The target is a cupin type-2 domain-containing protein from Rhodobacterales.

Target sequence: MPKFTPETARTEQNTDGPCGAYEALLFSDSGGLTQFGAFVEILPPGSCSSIRHWHATEDEMIYVLAGEVTVHEGAARYTLSPGEAATFPAGVAEGHYLENAGGAPVRYLVIGTRGMADVVTYPDHDRIVRLTRDPETQDIVSREITTFDGTPAGSPYDPE

Starting minibinder sequence: MWIRPPKILKVKVEIYDEDGKVDEQIVNAYKYSENEPYEAFVSSPEGEKLPLNLFYDEDTGTLSYDDKYGIEMKLTIIEEN

Modelled complex:
């Protein structure tokens, strides 16, 4: 079925994660799209989308549907209201993440390209994650995590 | 693709041989998407770090693992208060 609703789409949620609670409505995955991911993310007040990062090969953008979100991008900090967008081109070493600094939930469409390989840099955590994907399913099939010096290391989300 | 924060479990791993329990370790297990199992690294008795897929059963609250190393393990989720 090519039609999906918030009630029929696959979902992902975390009520007590390292960046706070979130919900994601996985529309592209629900429809079997493989060349890019597209999902609606809902952040309650106080949550962040992720820790700061940037991608070597994958473009990303967001488009706000409801509420207000704060974008952190390099040294810049700005807000987006419904109908506004932010883009994060591949290879631009401006680490980014989103924050709901307001008092009401925010809802935005996230779009990201999928390549067979990517390198994700976490500048605040001295971590580089090298990914590969299955060419047919685009599922991540390997992760290698190192420090900037190339030493094997744990997850950028490791509390230790 | 946009990378969302993982789910994280703290897991006690008890390792057994024919004579009983021979090791105990605490590891973090990371689940990066709903399509993936939790991934952890467990030290073998010889000190080798072994990647391990852990499968969480929400109905029972228990973990299982794919026994590809022939190592008997008991897995306990550690709750932090």
């Amino acid at each position: 079925m090519p039609k999906f609703t918030p009630e029929t789409a696959r979902t992902e949620q975390n009520t007590d994660g390292p960046c706070g609670a979130y919900e994601a409505l996985l529309f592209s995955d629900s429809g079997g799209l493989t060349q890019f991911g597209a999902f609606v993310e809902i952040l309650p007040p106080g949550s962040c989308s992720s820790i700061r990062h940037w991608h070597a090969t994958e473009d990303e953008m967001i488009y706000v549907l409801a509420g207000e979100v704060t974008v952190h991008e390099g040294a810049a900090r700005y807000t987006l209201s419904p109908g506004e967008a932010a883009t994060f081109p591949a290879g631009v070493a401006e680490g980014h993440y989103l924050e709901n600094a307001g008092g009401a939930p925010v809802r935005y469409l996230v779009i990201g390209t999928r390549g067979m390989a990517d390198v994700v840099t976490y500048p605040d955590h001295d971590r580089i994650v090298r990914l590969t994907r299955d060419p047919e399913t685009q599922d991540i099939v390997s992760r290698e995590i190192t420090t900037f010096d190339g030493t094997p290391a744990g997850s950028p989300y490791d509390p230790e | 693709m946009w990378i969302r924060p993982p789910k994280i479990l703290k897991v006690k791993v008890e390792i057994y041989d024919e004579d009983g329990k021979v090791d105990e370790q605490i590891v973090n297990a990371y689940k990066y998407s709903e399509n993936e199992p939790y991934e952890a690294f467990v030290s073998s008795p010889e000190g080798e770090k072994l990647p391990l897929n852990l499968f969480y059963d929400e109905d029972t609250g228990t973990l299982s693992y794919d026994d590809k190393y022939g190592i008997e393990m008991k897995l306990t989720i550690i709750e932090e208060n």

All structures and binding effects described here are predictions, not measurements.

Q: Binder Pro51, in strand 4, makes no consistent contact with the target. What does changing proline 51 to arginine do?

A: The change is predicted to be harmless but no help, so the starting design stays. Arg51 finds no steady partner either, which may explain why.

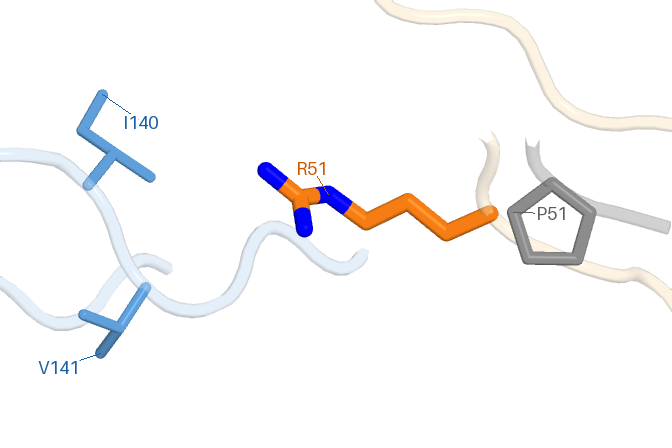
Proline 51 to arginine near target Ile140 and Val141, with the old side chain gray, the new one orange and target residues blue. These views use one predicted model apiece and draw its polar contacts as dashes; some don't hold up in repeat predictions, and the text doesn't count them.

Q: What if proline 51 to arginine comes with threonine 62 to glutamate, at a strand 5 position that also lacks a target partner?

A: The predicted effect is neutral, and neither change is kept. Arg51 grazes target Arg143, and Glu62 stays unengaged. Elsewhere, the binder gains some packing but loses hydrogen bonds to target Asp158.

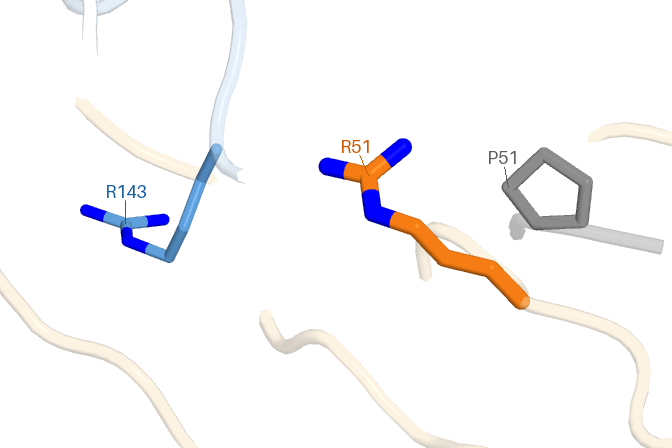
Proline 51 to arginine beside target Arg143.

Q: Binder Glu34 sits in a loop near another negative charge, target Glu12. How does glutamate 34 to lysine fare?

A: Predicted binding is about the same, so the change is dropped. Lys34 rests against Glu12 and hydrogen-bonds to the backbone of target Thr11. The original repulsion may have cost little.

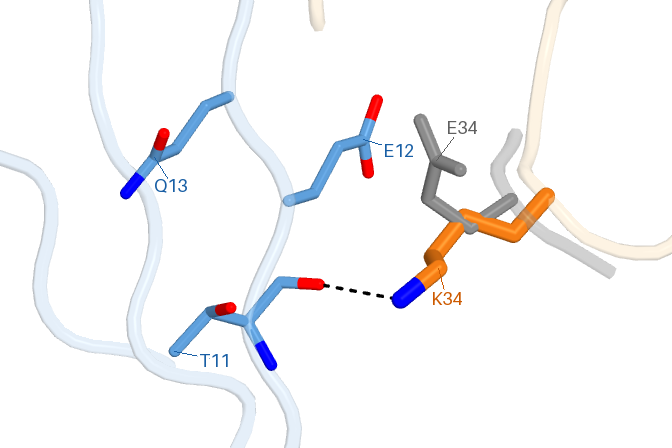
Glutamate 34 to lysine, with target Thr11, Glu12 and Gln13.

Q: Binder Pro6, in strand 1, lies against target Tyr157. What follows from proline 6 to isoleucine?

A: The predicted effect is positive, making this the best design so far. Ile6 contacts target Glu12, and its backbone hydrogen-bonds to target Asn14. Nearby, binder Trp2 gains a hydrogen bond to target Glu41. Proline restricts the backbone and has no amide hydrogen to donate, so replacing it may let the N-terminal segment settle better.

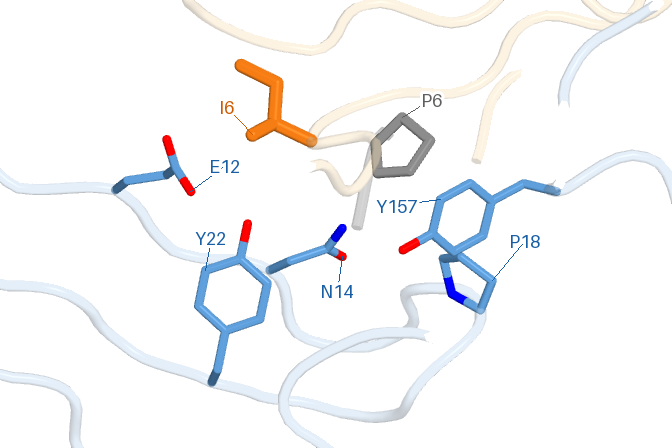
Proline 6 to isoleucine, with target Glu12, Asn14 and Tyr157.

Q: In the binder's N-terminal loop, Arg4 touches target Tyr22, forms a salt bridge with Glu41 and hydrogen-bonds to the Ser49 backbone. What does arginine 4 to methionine do?

A: It is predicted to be harmful, and Arg4 stays. Met4 nestles against target Cys19, Tyr22 and Tyr157, but nonpolar packing apparently cannot replace arginine's charge pairing and hydrogen bonding.

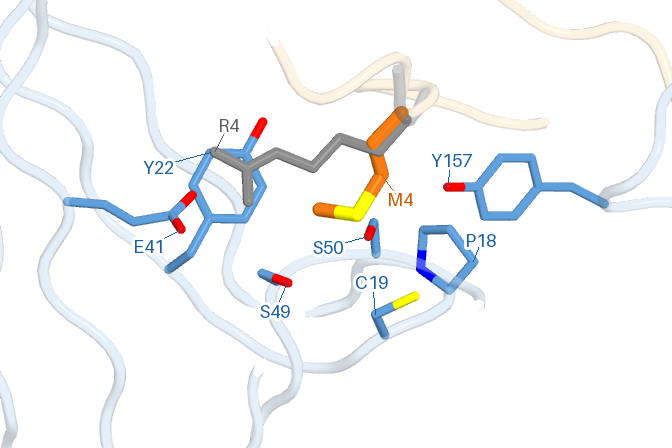
Arginine 4 to methionine among target Cys19, Tyr22, Glu41, Ser49 and Tyr157.

Q: And arginine 4 to glutamate, starting from those same contacts?

A: The predicted effect is strongly negative, and the change is discarded. No reliable bound arrangement emerges, so there are no new contacts to interpret. Repulsion from target Glu41 is a plausible cause.

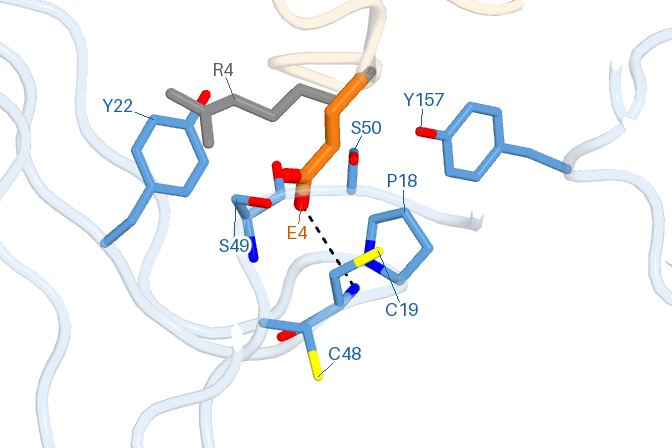
Arginine 4 to glutamate, with target Cys19, Tyr22, Ser49 and Tyr157.

Q: Binder Ser43, in strand 3, has no lasting target contact. What happens with serine 43 to isoleucine?

A: This step is predicted to be helpful and is carried forward. Ile43 also stays off the target, but binder Lys49 now meets target Thr151 and Pro152. Isoleucine suits β-strands, so it may act indirectly by steadying the sheet.

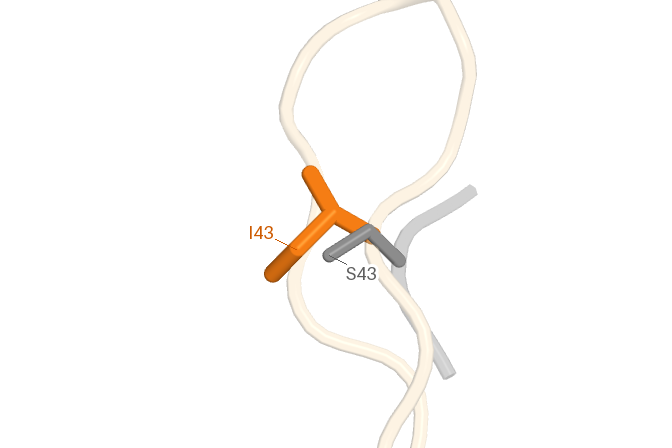
Serine 43 to isoleucine, with no target residue close enough to show.

Q: Binder Phe41, also in strand 3, covers target Pro152, Ala153 and Gly154. How does phenylalanine 41 to glutamine compare with the best design so far?

A: It is predicted to be very harmful, so Phe41 stays. Gln41 hydrogen-bonds to the Ala153 backbone but loses Pro152, and binder Lys49 loses its new contacts. A broad aromatic ring probably fits this target loop better than a flexible polar side chain.

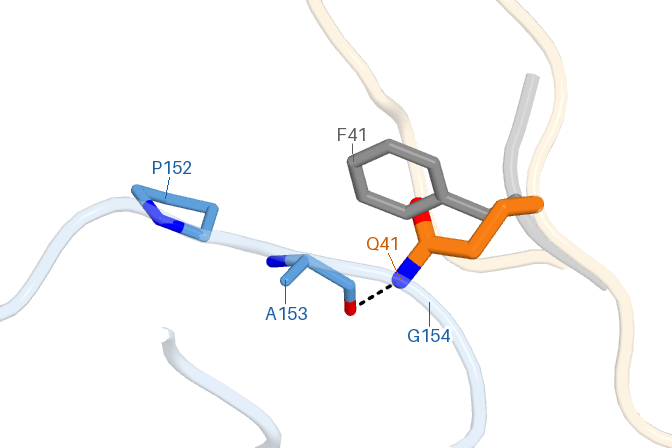
Phenylalanine 41 to glutamine against target Pro152, Ala153 and Gly154.

Q: With Ile6 and Ile43 in place, binder Pro51 still has no steady partner. What does proline 51 to arginine do here?

A: Now the predicted effect is negative, and proline is retained. Arg51 hydrogen-bonds to the backbone of target Arg143, while binder Lys49 leaves target Thr151. Arginine may disturb strand 4 packing that the starting design did not have to lose.

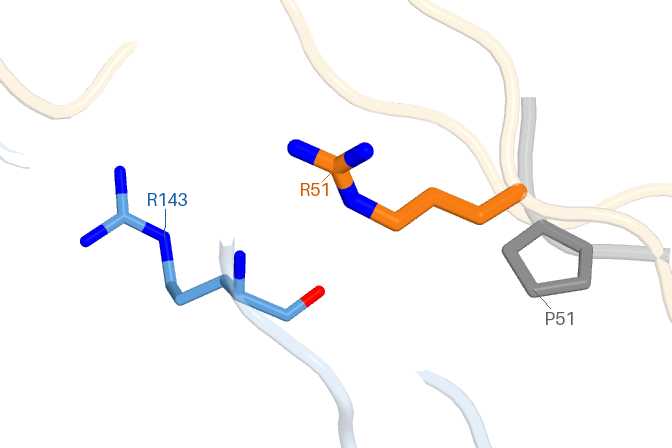
Proline 51 to arginine, with target Arg143.

Q: Binder Tyr32, in a loop, leans on target Arg143 and hydrogen-bonds to target Ser155. What comes of tyrosine 32 to aspartate?

A: A large negative effect is predicted, and Tyr32 stays. Asp32 forms a salt bridge with Arg143, but the Ser155 bond disappears, as do binder Lys49's contacts. Tyrosine's reach and ring seem to matter more here than complementary charge.

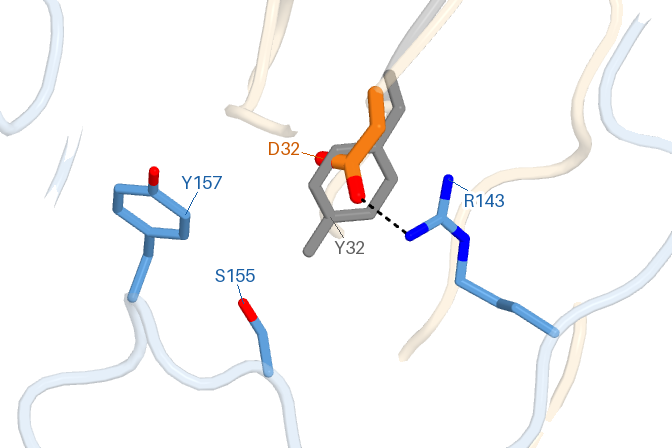
Tyrosine 32 to aspartate, with target Arg143, Ser155 and Tyr157.

Q: Binder Ile3, in the N-terminal loop, touches target Val120 and hydrogen-bonds through its backbone to target Tyr157. Binder Glu39, in strand 3, forms a salt bridge with target Arg143. What do isoleucine 3 to threonine and glutamate 39 to aspartate do together?

A: The pair is predicted to be helpful, and both enter the best design so far. Thr3 hydrogen-bonds to target Tyr122 through its side chain and backbone, while the shorter Asp39 gives up the salt bridge. Binder Asn35 and Glu36 gain contacts with target Asp139 and Ile140, respectively. The new bonds may outweigh the loss, but neither change can be credited alone.

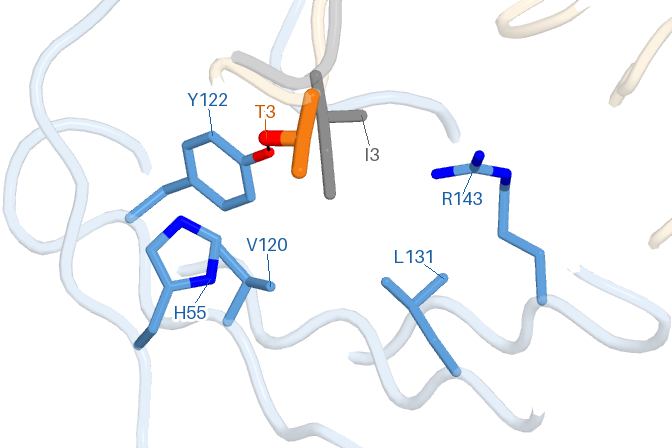
Isoleucine 3 to threonine, with target His55, Val120 and Tyr122.

Q: Binder Lys49, in strand 4, touches target Thr151, and the binder's C-terminal Asn81 touches target Asp16. What about lysine 49 to methionine plus asparagine 81 to lysine?

A: Together they are predicted to be very harmful, and neither is kept. Met49 shifts to target Ala153, while Lys81 remains against Asp16. Binder Thr3 loses its backbone bond to target Tyr122, and binder Pro51 parts from target Pro152. This suggests a wider disturbance, which either change could cause.

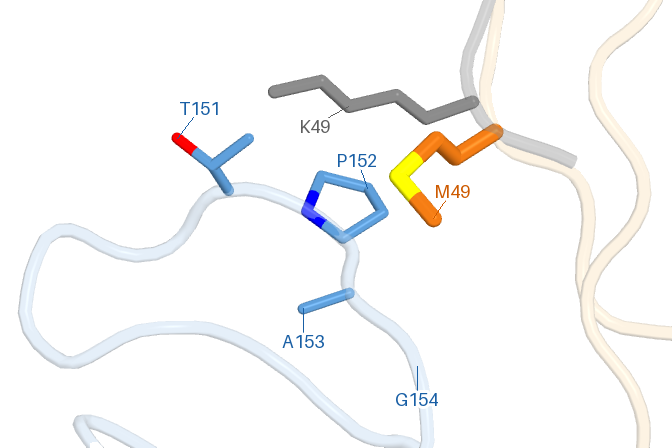
Lysine 49 to methionine beside target Thr151, Pro152, Ala153 and Gly154.

Q: In the best design so far, binder Pro51 rests on target Pro152. How does proline 51 to lysine fare?

A: The predicted effect is negative, so Pro51 stays. Lys51 only brushes target Arg143. As with arginine, a long, positive side chain seems a poor fit once strand 4 engages the target.

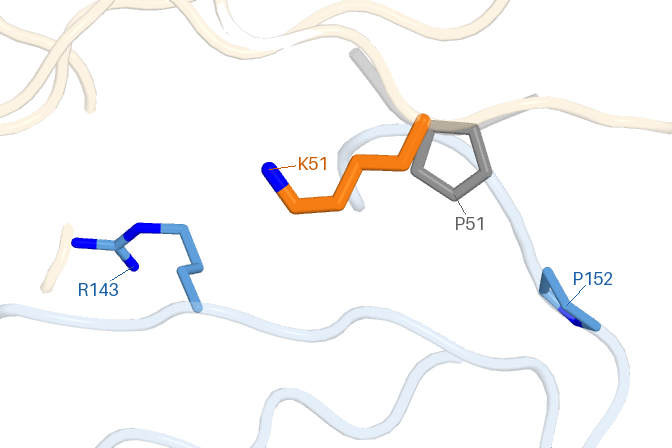
Proline 51 to lysine, with target Arg143 and Pro152.

Q: Binder Ile6 lies against target Glu12. What does isoleucine 6 to proline, restoring the starting residue, do?

A: The reversal is predicted to be very harmful and is not adopted. Pro6 returns to target Tyr157. Despite some regained contacts nearby, binder Met1 loses target Phe39 and Gly112, and binder Thr3 loses its backbone bond to target Tyr122. Position 6 probably influences how the whole N-terminal segment sits.

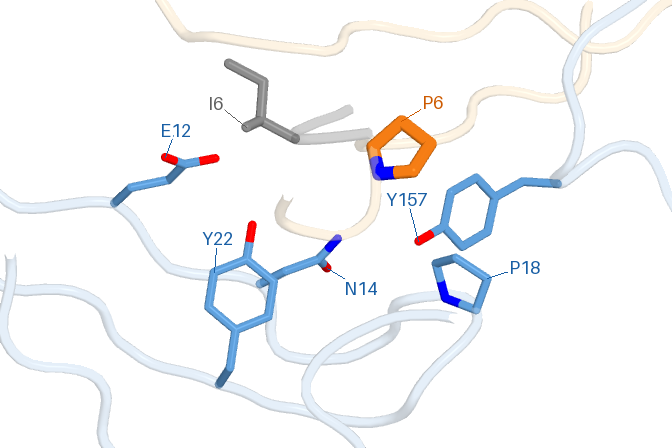
Isoleucine 6 to proline, with target Glu12, Asn14 and Tyr157.

Q: Binder Phe41 still covers target Pro152 through Gly154. What does phenylalanine 41 to glutamine do with Thr3 and Asp39 present?

A: Its predicted effect is again negative, though less severe, and Phe41 is kept. Gln41 touches only Gly154, and binder Met1, Trp2 and Tyr30 also lose contacts. The ring again appears to suit this loop better.

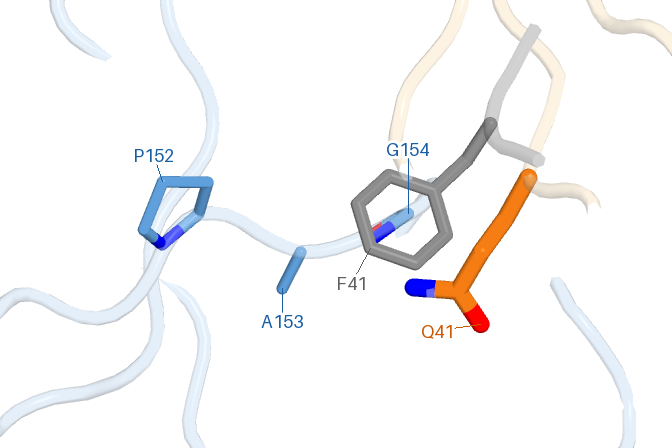
Phenylalanine 41 to glutamine, with target Pro152, Ala153 and Gly154.

The best design overall comes from step 11 and is predicted to bind far better than the start. It carries proline 6 to isoleucine, serine 43 to isoleucine, isoleucine 3 to threonine and glutamate 39 to aspartate.

Final sequence: MWTRPIKILKVKVEIYDEDGKVDEQIVNAYKYSENEPYDAFVISPEGEKLPLNLFYDEDTGTLSYDDKYGIEMKLTIIEEN

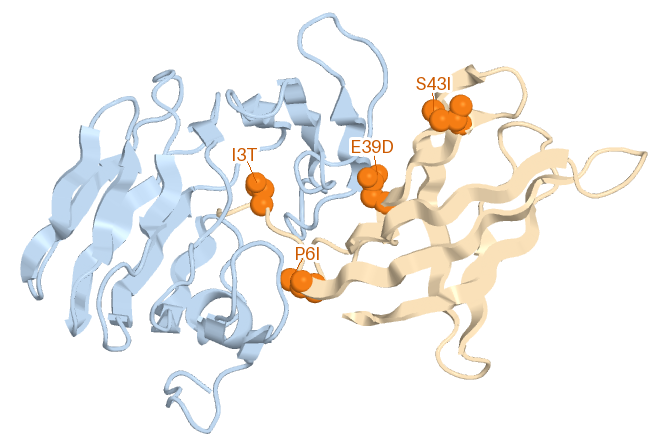
The whole final complex, with the target pale blue, the binder pale orange and side chains that differ from the start as orange spheres.

The predictions favor a binder whose N-terminal segment fits against the target's strands. Binder Met1 and Trp2 supply hydrophobic bulk around target Phe39 and Val110, though neither is varied here. Position 4 favors arginine, which pairs with target Glu12 and Glu41, and position 6 favors isoleucine over proline. Threonine at position 3 offers hydrogen bonds to target Tyr122, but its benefit is seen only alongside Asp39.

Elsewhere on the binder, the predictions favor aromatic side chains: Tyr32 against target Arg143 and Ser155, and Phe41 over target Pro152 through Gly154. Pro51 adds compact packing on that loop, and strand-friendly Ile43 seems to give indirect support. The substitutions to avoid are methionine or especially glutamate at 4, proline at 6, aspartate at 32, glutamine at 41, long positive side chains at 51, and Met49 combined with Lys81. In these predictions, a new salt bridge or hydrogen bond does not repay the loss of either aromatic ring.